The target is a peptidase inhibitor I78 family protein from Celeribacter, or possibly one domain of it: MLSLSACKENAPNVTENTPPAEETCAAALITPLIGEPQSALDALMVPEPLRIILPGMTVTMDHRPERTNIEVDDTGRISRVWCG

The starting binder is a nanobody: EVQLLESGGGLVQAGDSLRLSCAASGRIDSVFYMGWFRQAPGKEREFVAAINLRRGSTYYADSVKGRFTISRDNAKNTVYLQMNSLKPEDTAIYYCAASTILSEDIITKPSEYYYWGQGTQVTVSS

In silico complex, binder last:
């Protein structure tokens, strides 16, 4: 019978150099800015395509996984970021 | 939350020039493109010209290249369309439009512009 060794701790963590497979837009770049004024985006060179969603806007139902959507609330602050 | 007001339309003769203005107000810091579309009687609304407010890049429909120039003033709240060598085929209602989408593949598509003015009539007689 095969005896399984109990020393299987500390699997190598070699994935740190690989970006997350599911990221399709620049949302991770913008997520730390949630709560900040929209003007905080001026210091970043956010990749295109980019869509700013203002209060009351309807958005198209198309899905463009590379498009970064940045919702801005009534106070002018970044409220939500997503790919689509 | 973005308001657009066109002015400068009128009746002119073929070969004349006109300058259209579009004043923007409201949340204009979120606008990446402003542009002009036109609609002639019995036709669909068509792209004329646009300007990228971040980079200053300009875009023109083939039918107006070399005759029309889009620009903005230093205050950056007003966009102009200088229309030279006007032809009867340029007769239309001209609409100012604004988009909060920064992407080059949307520039000519009316569906990608969320904010619109009420239009100004341009009539070019022969």
């Amino acid at each position: 019978m095969l005896s399984l060794s109990a020393c299987k701790e500390n699997a190598p963590n070699v994935t740190e150099n690989t970006p997350p497979a599911e990221e399709t837009c620049a949302a991770a770049l913008i997520t730390p800015l949630i709560g900040e004024p929209q003007s905080a985006l001026d210091a970043l060179m956010v990749p295109e395509p980019l869509r700013i969603i203002l209060p009351g806007m309807t958005v198209t139902m198309d899905h463009r996984p590379e498009r970064t959507n940045i919702e801005v609330d009534d106070t002018g602050r970044i409220s939500r970021v997503w790919c689509g | 939350e973005v308001q657009l007001l066109e002015s400068g339309g009128g009746l002119v003769q073929a070969g004349d020039s006109l300058r259209l203005s579009c004043a923007a107000s409201g949340r204009i810091d979120s606008v990446f493109y402003m542009g002009w579309f036109r609609q002639a009687p019995g036709k669909e609304r068509e792209f004329v010209a646009a300007i990228n407010l971040r980079r200053g890049s300009t875009y023109y429909a083939d039918s107006v290249k070399g005759r029309f120039t889009i620009s903005r003033d230093n205050a950056k709240n007003t966009v102009y369309l200088q229309m030279n060598s006007l032809k009867p085929e340029d007769t239309a209602i001209y609409y100012c439009a604004a988009s909060t989408i920064l992407s080059e593949d949307i520039i000519t598509k009316p569906s990608e512009y969320y904010y619109w003015g009420q239009g100004t009539q341009v009539t070019v007689s022969s």

The site centres on the target strand Leu50–Arg51–Ile52. Around it lie the target's Gln38, in a helix, and loop residues including Glu48, Pro49, Leu54, Met57 and Arg64. Numbering runs sequentially along each chain and follows no antibody scheme.

All structures and binding outcomes here are computed, with no experiment behind them. Each mutant is made from and compared with the template, the best design so far.

In brief, how is Glu104Arg expected to affect binding, given that the binder's Glu104, in CDR3, only grazes target Glu48?

Prediction: No appreciable effect, so the template stays. Arg104 also just grazes Glu48, while binder Asp29 gains a backbone hydrogen bond to target Gln38. The new charge probably engages too little to matter here.

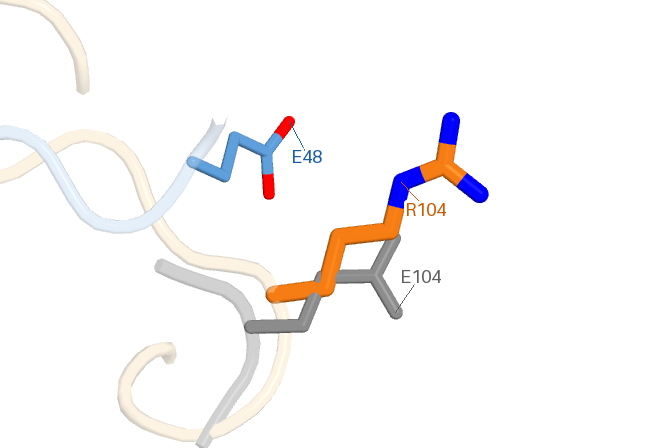
Glu104Arg beside target Glu48, with the old side chain gray, the new one orange and the target residue blue. Throughout, dashed lines are the polar contacts of just the one model drawn; some don't hold up in repeat predictions, and the text doesn't count them.

Binder Glu104 brushes target Glu48, and Tyr115, also in CDR3, rests against target Leu54. Would Glu104Asp with Tyr115Asp bind better or worse than the template?

Prediction: Far worse, with no reliable binding arrangement. Replacing an aromatic ring with a charge beside leucine is a plausible cause, though the two mutations cannot be separated.

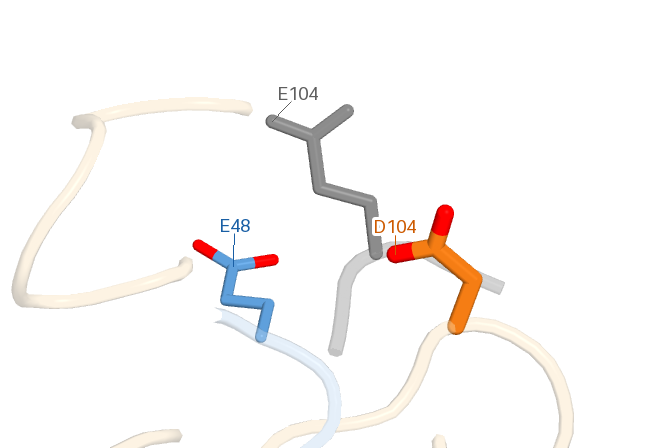
Glu104Asp beside target Glu48.

Ser30 in CDR1 hydrogen-bonds to target Gln38 and nestles against target Ile52 and Leu54. Is Ser30His likely to harm binding?

Prediction: Yes, severely. No convincing complex emerges, perhaps because the histidine ring is too bulky for the space that serine occupies.

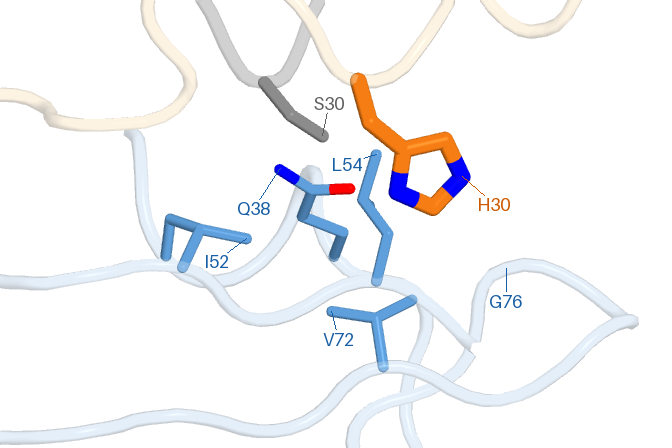
Ser30His among target Gln38, Ile52, Leu54, Val72 and Gly76.

Phe32 in CDR1 lies against target Leu50 and Ile52. What would you anticipate from Phe32Gln?

Prediction: A steep decline, and the nanobody cannot be placed with confidence. A polar amide is probably a poor substitute for a ring covering two hydrophobic side chains.

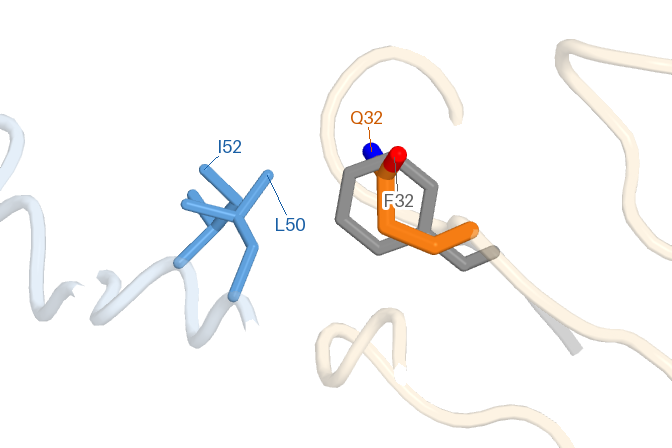
Phe32Gln beside target Leu50 and Ile52.

In CDR3, Thr100 sits against target Ile52 and hydrogen-bonds to its backbone through both main chain and hydroxyl, while Ile106 scarcely reaches target Arg64. Does Thr100Val with Ile106Gln give a tighter or a looser binder?

Prediction: Much looser, with no dependable binding mode. Valine keeps threonine's shape but lacks its hydroxyl, so the lost hydrogen bond is a reasonable suspect, although Gln106 may contribute.

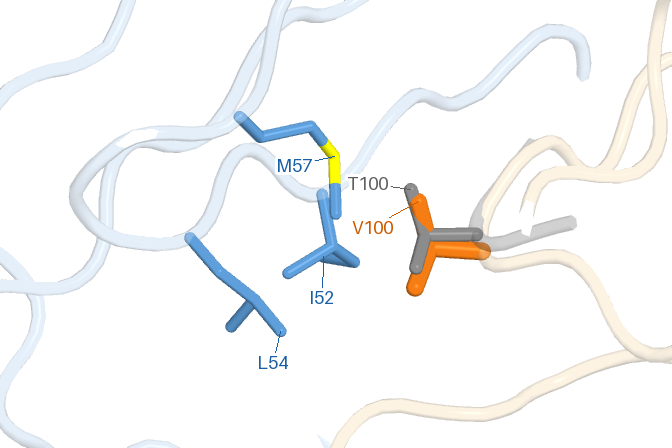
Thr100Val near target Ile52, Leu54 and Met57.

Binder Ser30 meets target Gln38, Ile52 and Leu54, and Ser103 in CDR3 touches target Pro49. Which tag suits Ser30Arg with Ser103Ile: better, worse or tie?

Prediction: Worse by a wide margin, leaving the complex undefined. Crowding at position 30 would agree with the histidine result, but the effect of Ile103 is unknown.

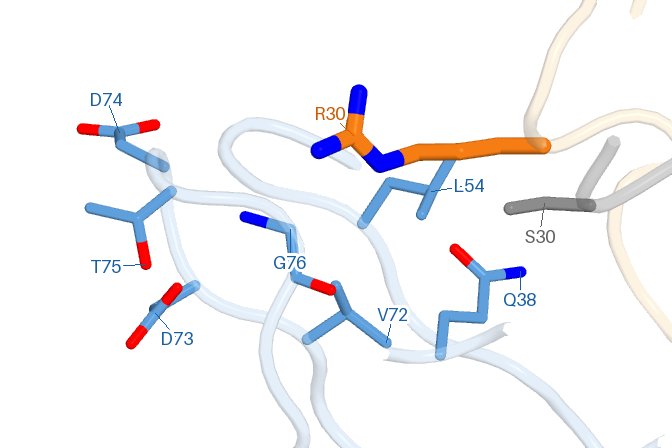
Ser30Arg near target Gln38, Leu54 and the stretch from Val72 to Gly76.

Arg55 in CDR2 forms a salt bridge with target Glu48. What is the expected effect of Arg55Lys?

Prediction: Essentially none, and the template keeps arginine. Lys55 makes no lasting contact with the target, which suggests that this salt bridge adds little.

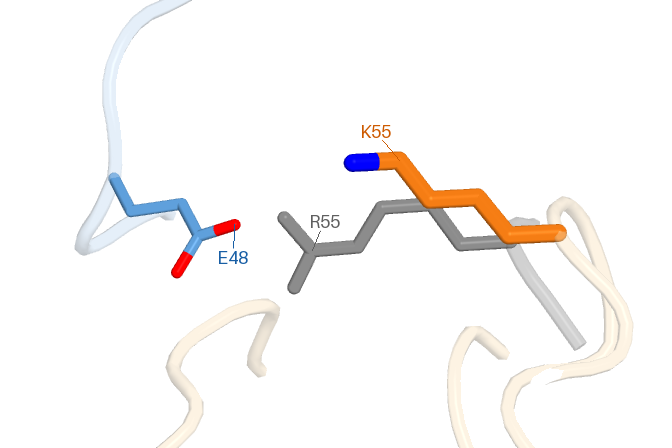
Arg55Lys with target Glu48.

Binder Glu104 skims target Glu48, while Ile107 in CDR3 has no consistent target partner. Would Glu104Arg with Ile107Leu bind better or worse than the template?

Prediction: Better, and this mutant becomes the template. Arg104 makes a backbone hydrogen bond to Glu48, while Leu107 still lacks a partner. Binder Leu102 gains packing against target Leu50. Binder Tyr114 trades its contacts with target Gly56 and Thr58 for packing and a hydrogen bond with target Arg51, and binder Asp105 loses its salt bridge to target Arg64.

Since Glu104Arg alone is neutral, Leu107 appears to matter, by itself or together with Arg104. It may help CDR3 settle along the target strand.

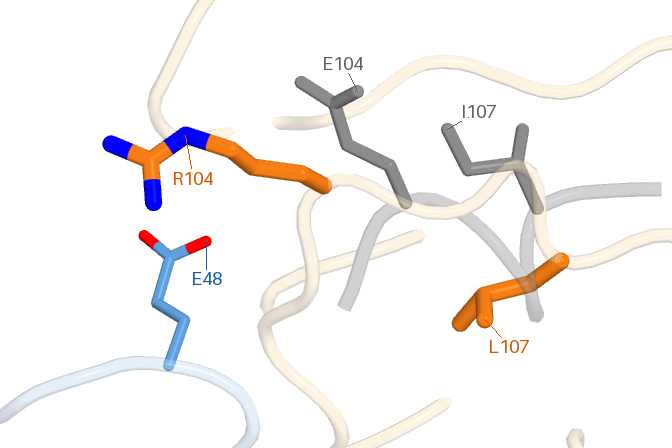
Glu104Arg and Ile107Leu with target Glu48.

In CDR3, Ile101 leans on target Arg51, while Leu102 contacts target Glu48 and Leu50 and pairs with the Leu50 backbone. Is Ile101Asp with Leu102Tyr likely to be harmful?

Prediction: Yes, very. Yet Asp101 stays against Arg51 and forms salt bridges with it and target Arg67, and Tyr102 keeps leucine's contacts. Binder Arg104 also gains a salt bridge to Glu48, and binder Lys109 no longer sits near the like charge of target Arg64. These contacts do not explain the loss. One possibility is that stripping water from the charged groups costs more than pairing them returns.

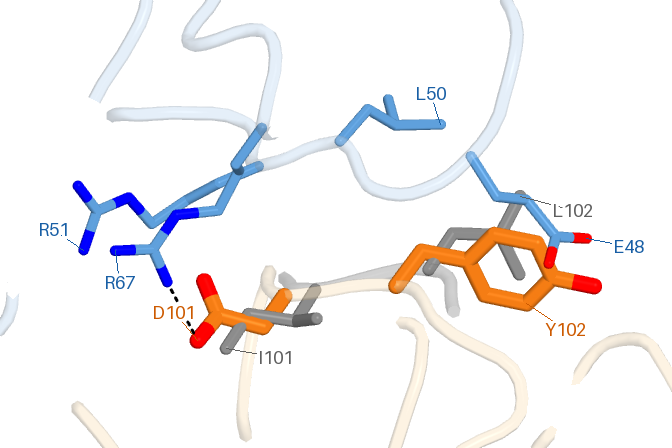
Ile101Asp and Leu102Tyr with target Glu48, Leu50, Arg51 and Arg67.

Binder Thr100 and Leu102 pair backbone to backbone with target Ile52 and Leu50, respectively. What outcome would you anticipate from Thr100Asp with Leu102Val?

Prediction: A large decline, with no trustworthy placement on the target. Aspartate brings a charge beside hydrophobic Ile52, and valine has a shorter reach than leucine. Either could unsettle the pairing.

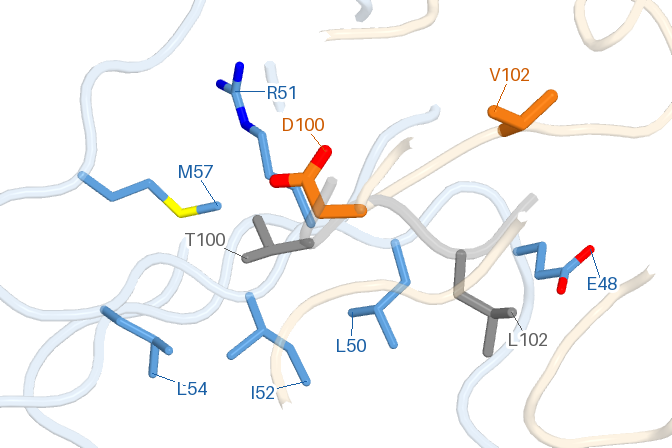
Thr100Asp and Leu102Val with target residues including Glu48, Leu50 and Ile52.

Binder Ser30 hydrogen-bonds to target Gln38, and binder Leu102 lies against target Glu48 and Leu50. Is the Ser30Ala, Leu102Tyr mutant tighter or looser than the template?

Prediction: Looser. Ala30 still touches target Ile52 and Leu54 but loses the bond to Gln38, which now bonds to binder Arg27. Tyr102 adds a hydrogen bond to Glu48, and binder Arg104 adds packing and a salt bridge there, while binder Phe32 loses contact with Leu50. The lost hydroxyl and hydrophobic contact may outweigh the polar gains, but neither mutation can be blamed alone.

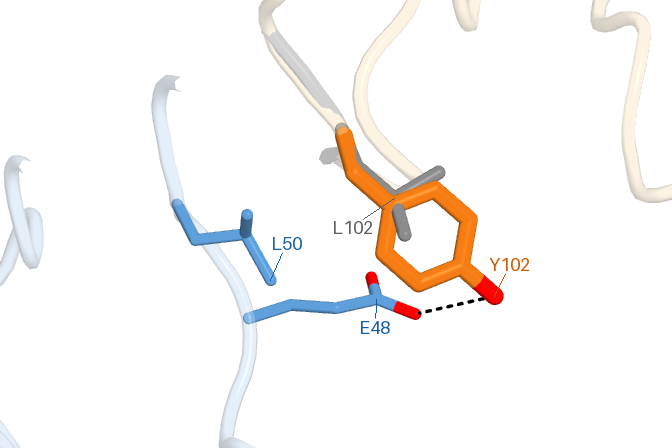
Leu102Tyr beside target Glu48 and Leu50.

With binder Thr100 and Leu102 lying along target Ile52 and Leu50, would you tag Thr100Ile with Leu102Val as better, worse or a tie?

Prediction: Far worse, and no well-defined complex results. Isoleucine suits a hydrophobic neighbour but is larger than threonine and cannot supply its hydroxyl bond. Val102, shared with the Thr100Asp mutant, could also be responsible.

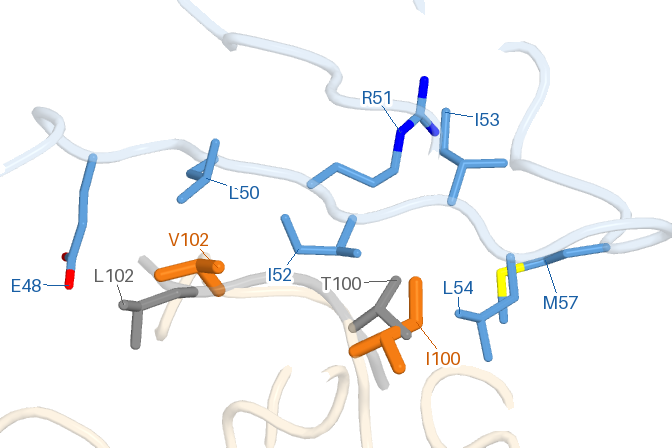
Thr100Ile and Leu102Val with target Glu48, Leu50 through Leu54, and Met57.

Binder Arg104 makes a backbone hydrogen bond to target Glu48. What effect is expected from Arg104Leu?

Prediction: Diminished binding. Leu104 keeps that bond, but binder Phe32 loses its contact with target Leu50. A positive side chain may suit the surroundings of acidic Glu48 better than a hydrophobic one, at least with Leu107 present.

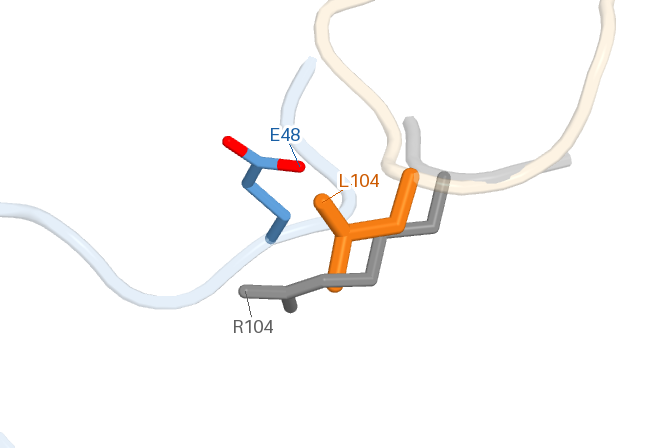
Arg104Leu beside target Glu48.

In the template, Phe32 covers target Leu50 and Ile52. Would Phe32Asp bind better or worse?

Prediction: Much worse, without a credible bound arrangement. As with glutamine, a smaller, water-loving side chain probably leaves this hydrophobic patch without a suitable partner.

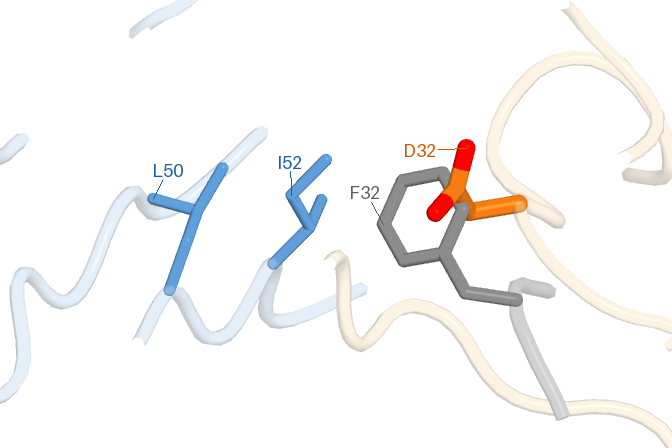
Phe32Asp beside target Leu50 and Ile52.

Ile106 in CDR3 has no persistent target contact in the current template. Is Ile106Pro likely to harm binding?

Prediction: No, it is likely beneficial, and this mutant becomes the template. Pro106 has no persistent target contact either, so the contacts offer no explanation. Proline restricts the backbone and may hold CDR3 nearer its bound shape.

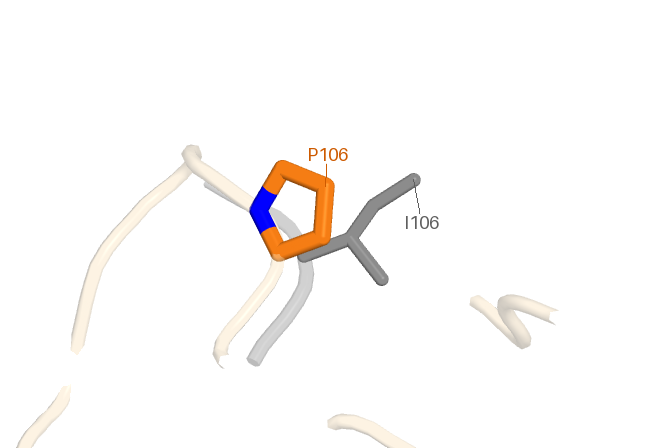
Ile106Pro, with no target residue close enough to be drawn.

Glu112 in CDR3 makes only glancing contact with target Arg64. What would you anticipate from Glu112Arg?

Prediction: A sharp decline, with the nanobody's position left uncertain. Reversing the charge may repel Arg64 or disturb the fold of CDR3 itself.

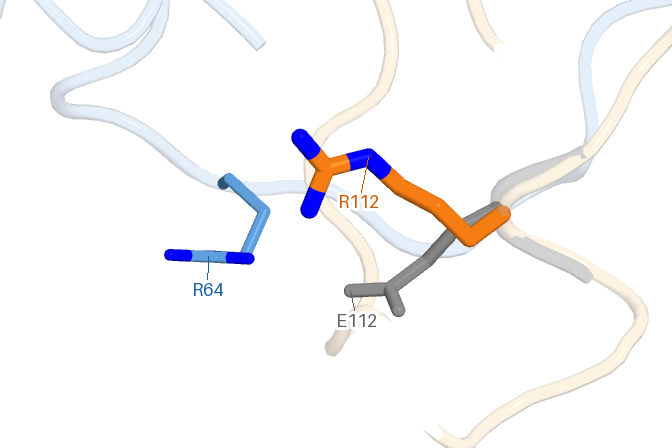
Glu112Arg laid onto the earlier design's pose, with target Arg64.

The best design overall carries Glu104Arg, Ile106Pro and Ile107Leu: EVQLLESGGGLVQAGDSLRLSCAASGRIDSVFYMGWFRQAPGKEREFVAAINLRRGSTYYADSVKGRFTISRDNAKNTVYLQMNSLKPEDTAIYYCAASTILSRDPLTKPSEYYYWGQGTQVTVSS

It is predicted to bind far better than the starting nanobody, although confidence in its modelled interface is only moderate.

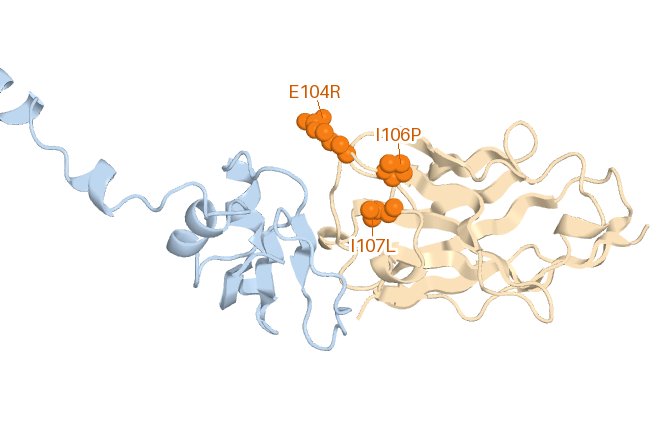
The whole final complex, with the target pale blue, the binder pale orange and the side chains that differ from the start as orange spheres.

What does this target want from a binder?

The predictions favor a CDR3 that pairs with the target strand through binder positions 100 and 102. They favor threonine at 100, with its hydroxyl bond, followed by hydrophobic Ile101 and Leu102, though the evidence for these comes only from double mutants. In CDR1 they favor small, hydrogen-bonding Ser30 and aromatic Phe32 over target Leu50 and Ile52. Binder Tyr114 and Tyr115 extend the interface across target Arg51, Leu54 and Met57.

The predicted gains come from the edge of the interface, with Arg104 near target Glu48 and with Pro106 and Leu107 probably shaping the loop. Binder position 55 accepts arginine or lysine. The predictions disfavor bulk at binder position 30, polar or charged replacements at 32, leucine at 104 and arginine at 112, and they give no support to trading hydrophobic side chains along the strand for extra salt bridges.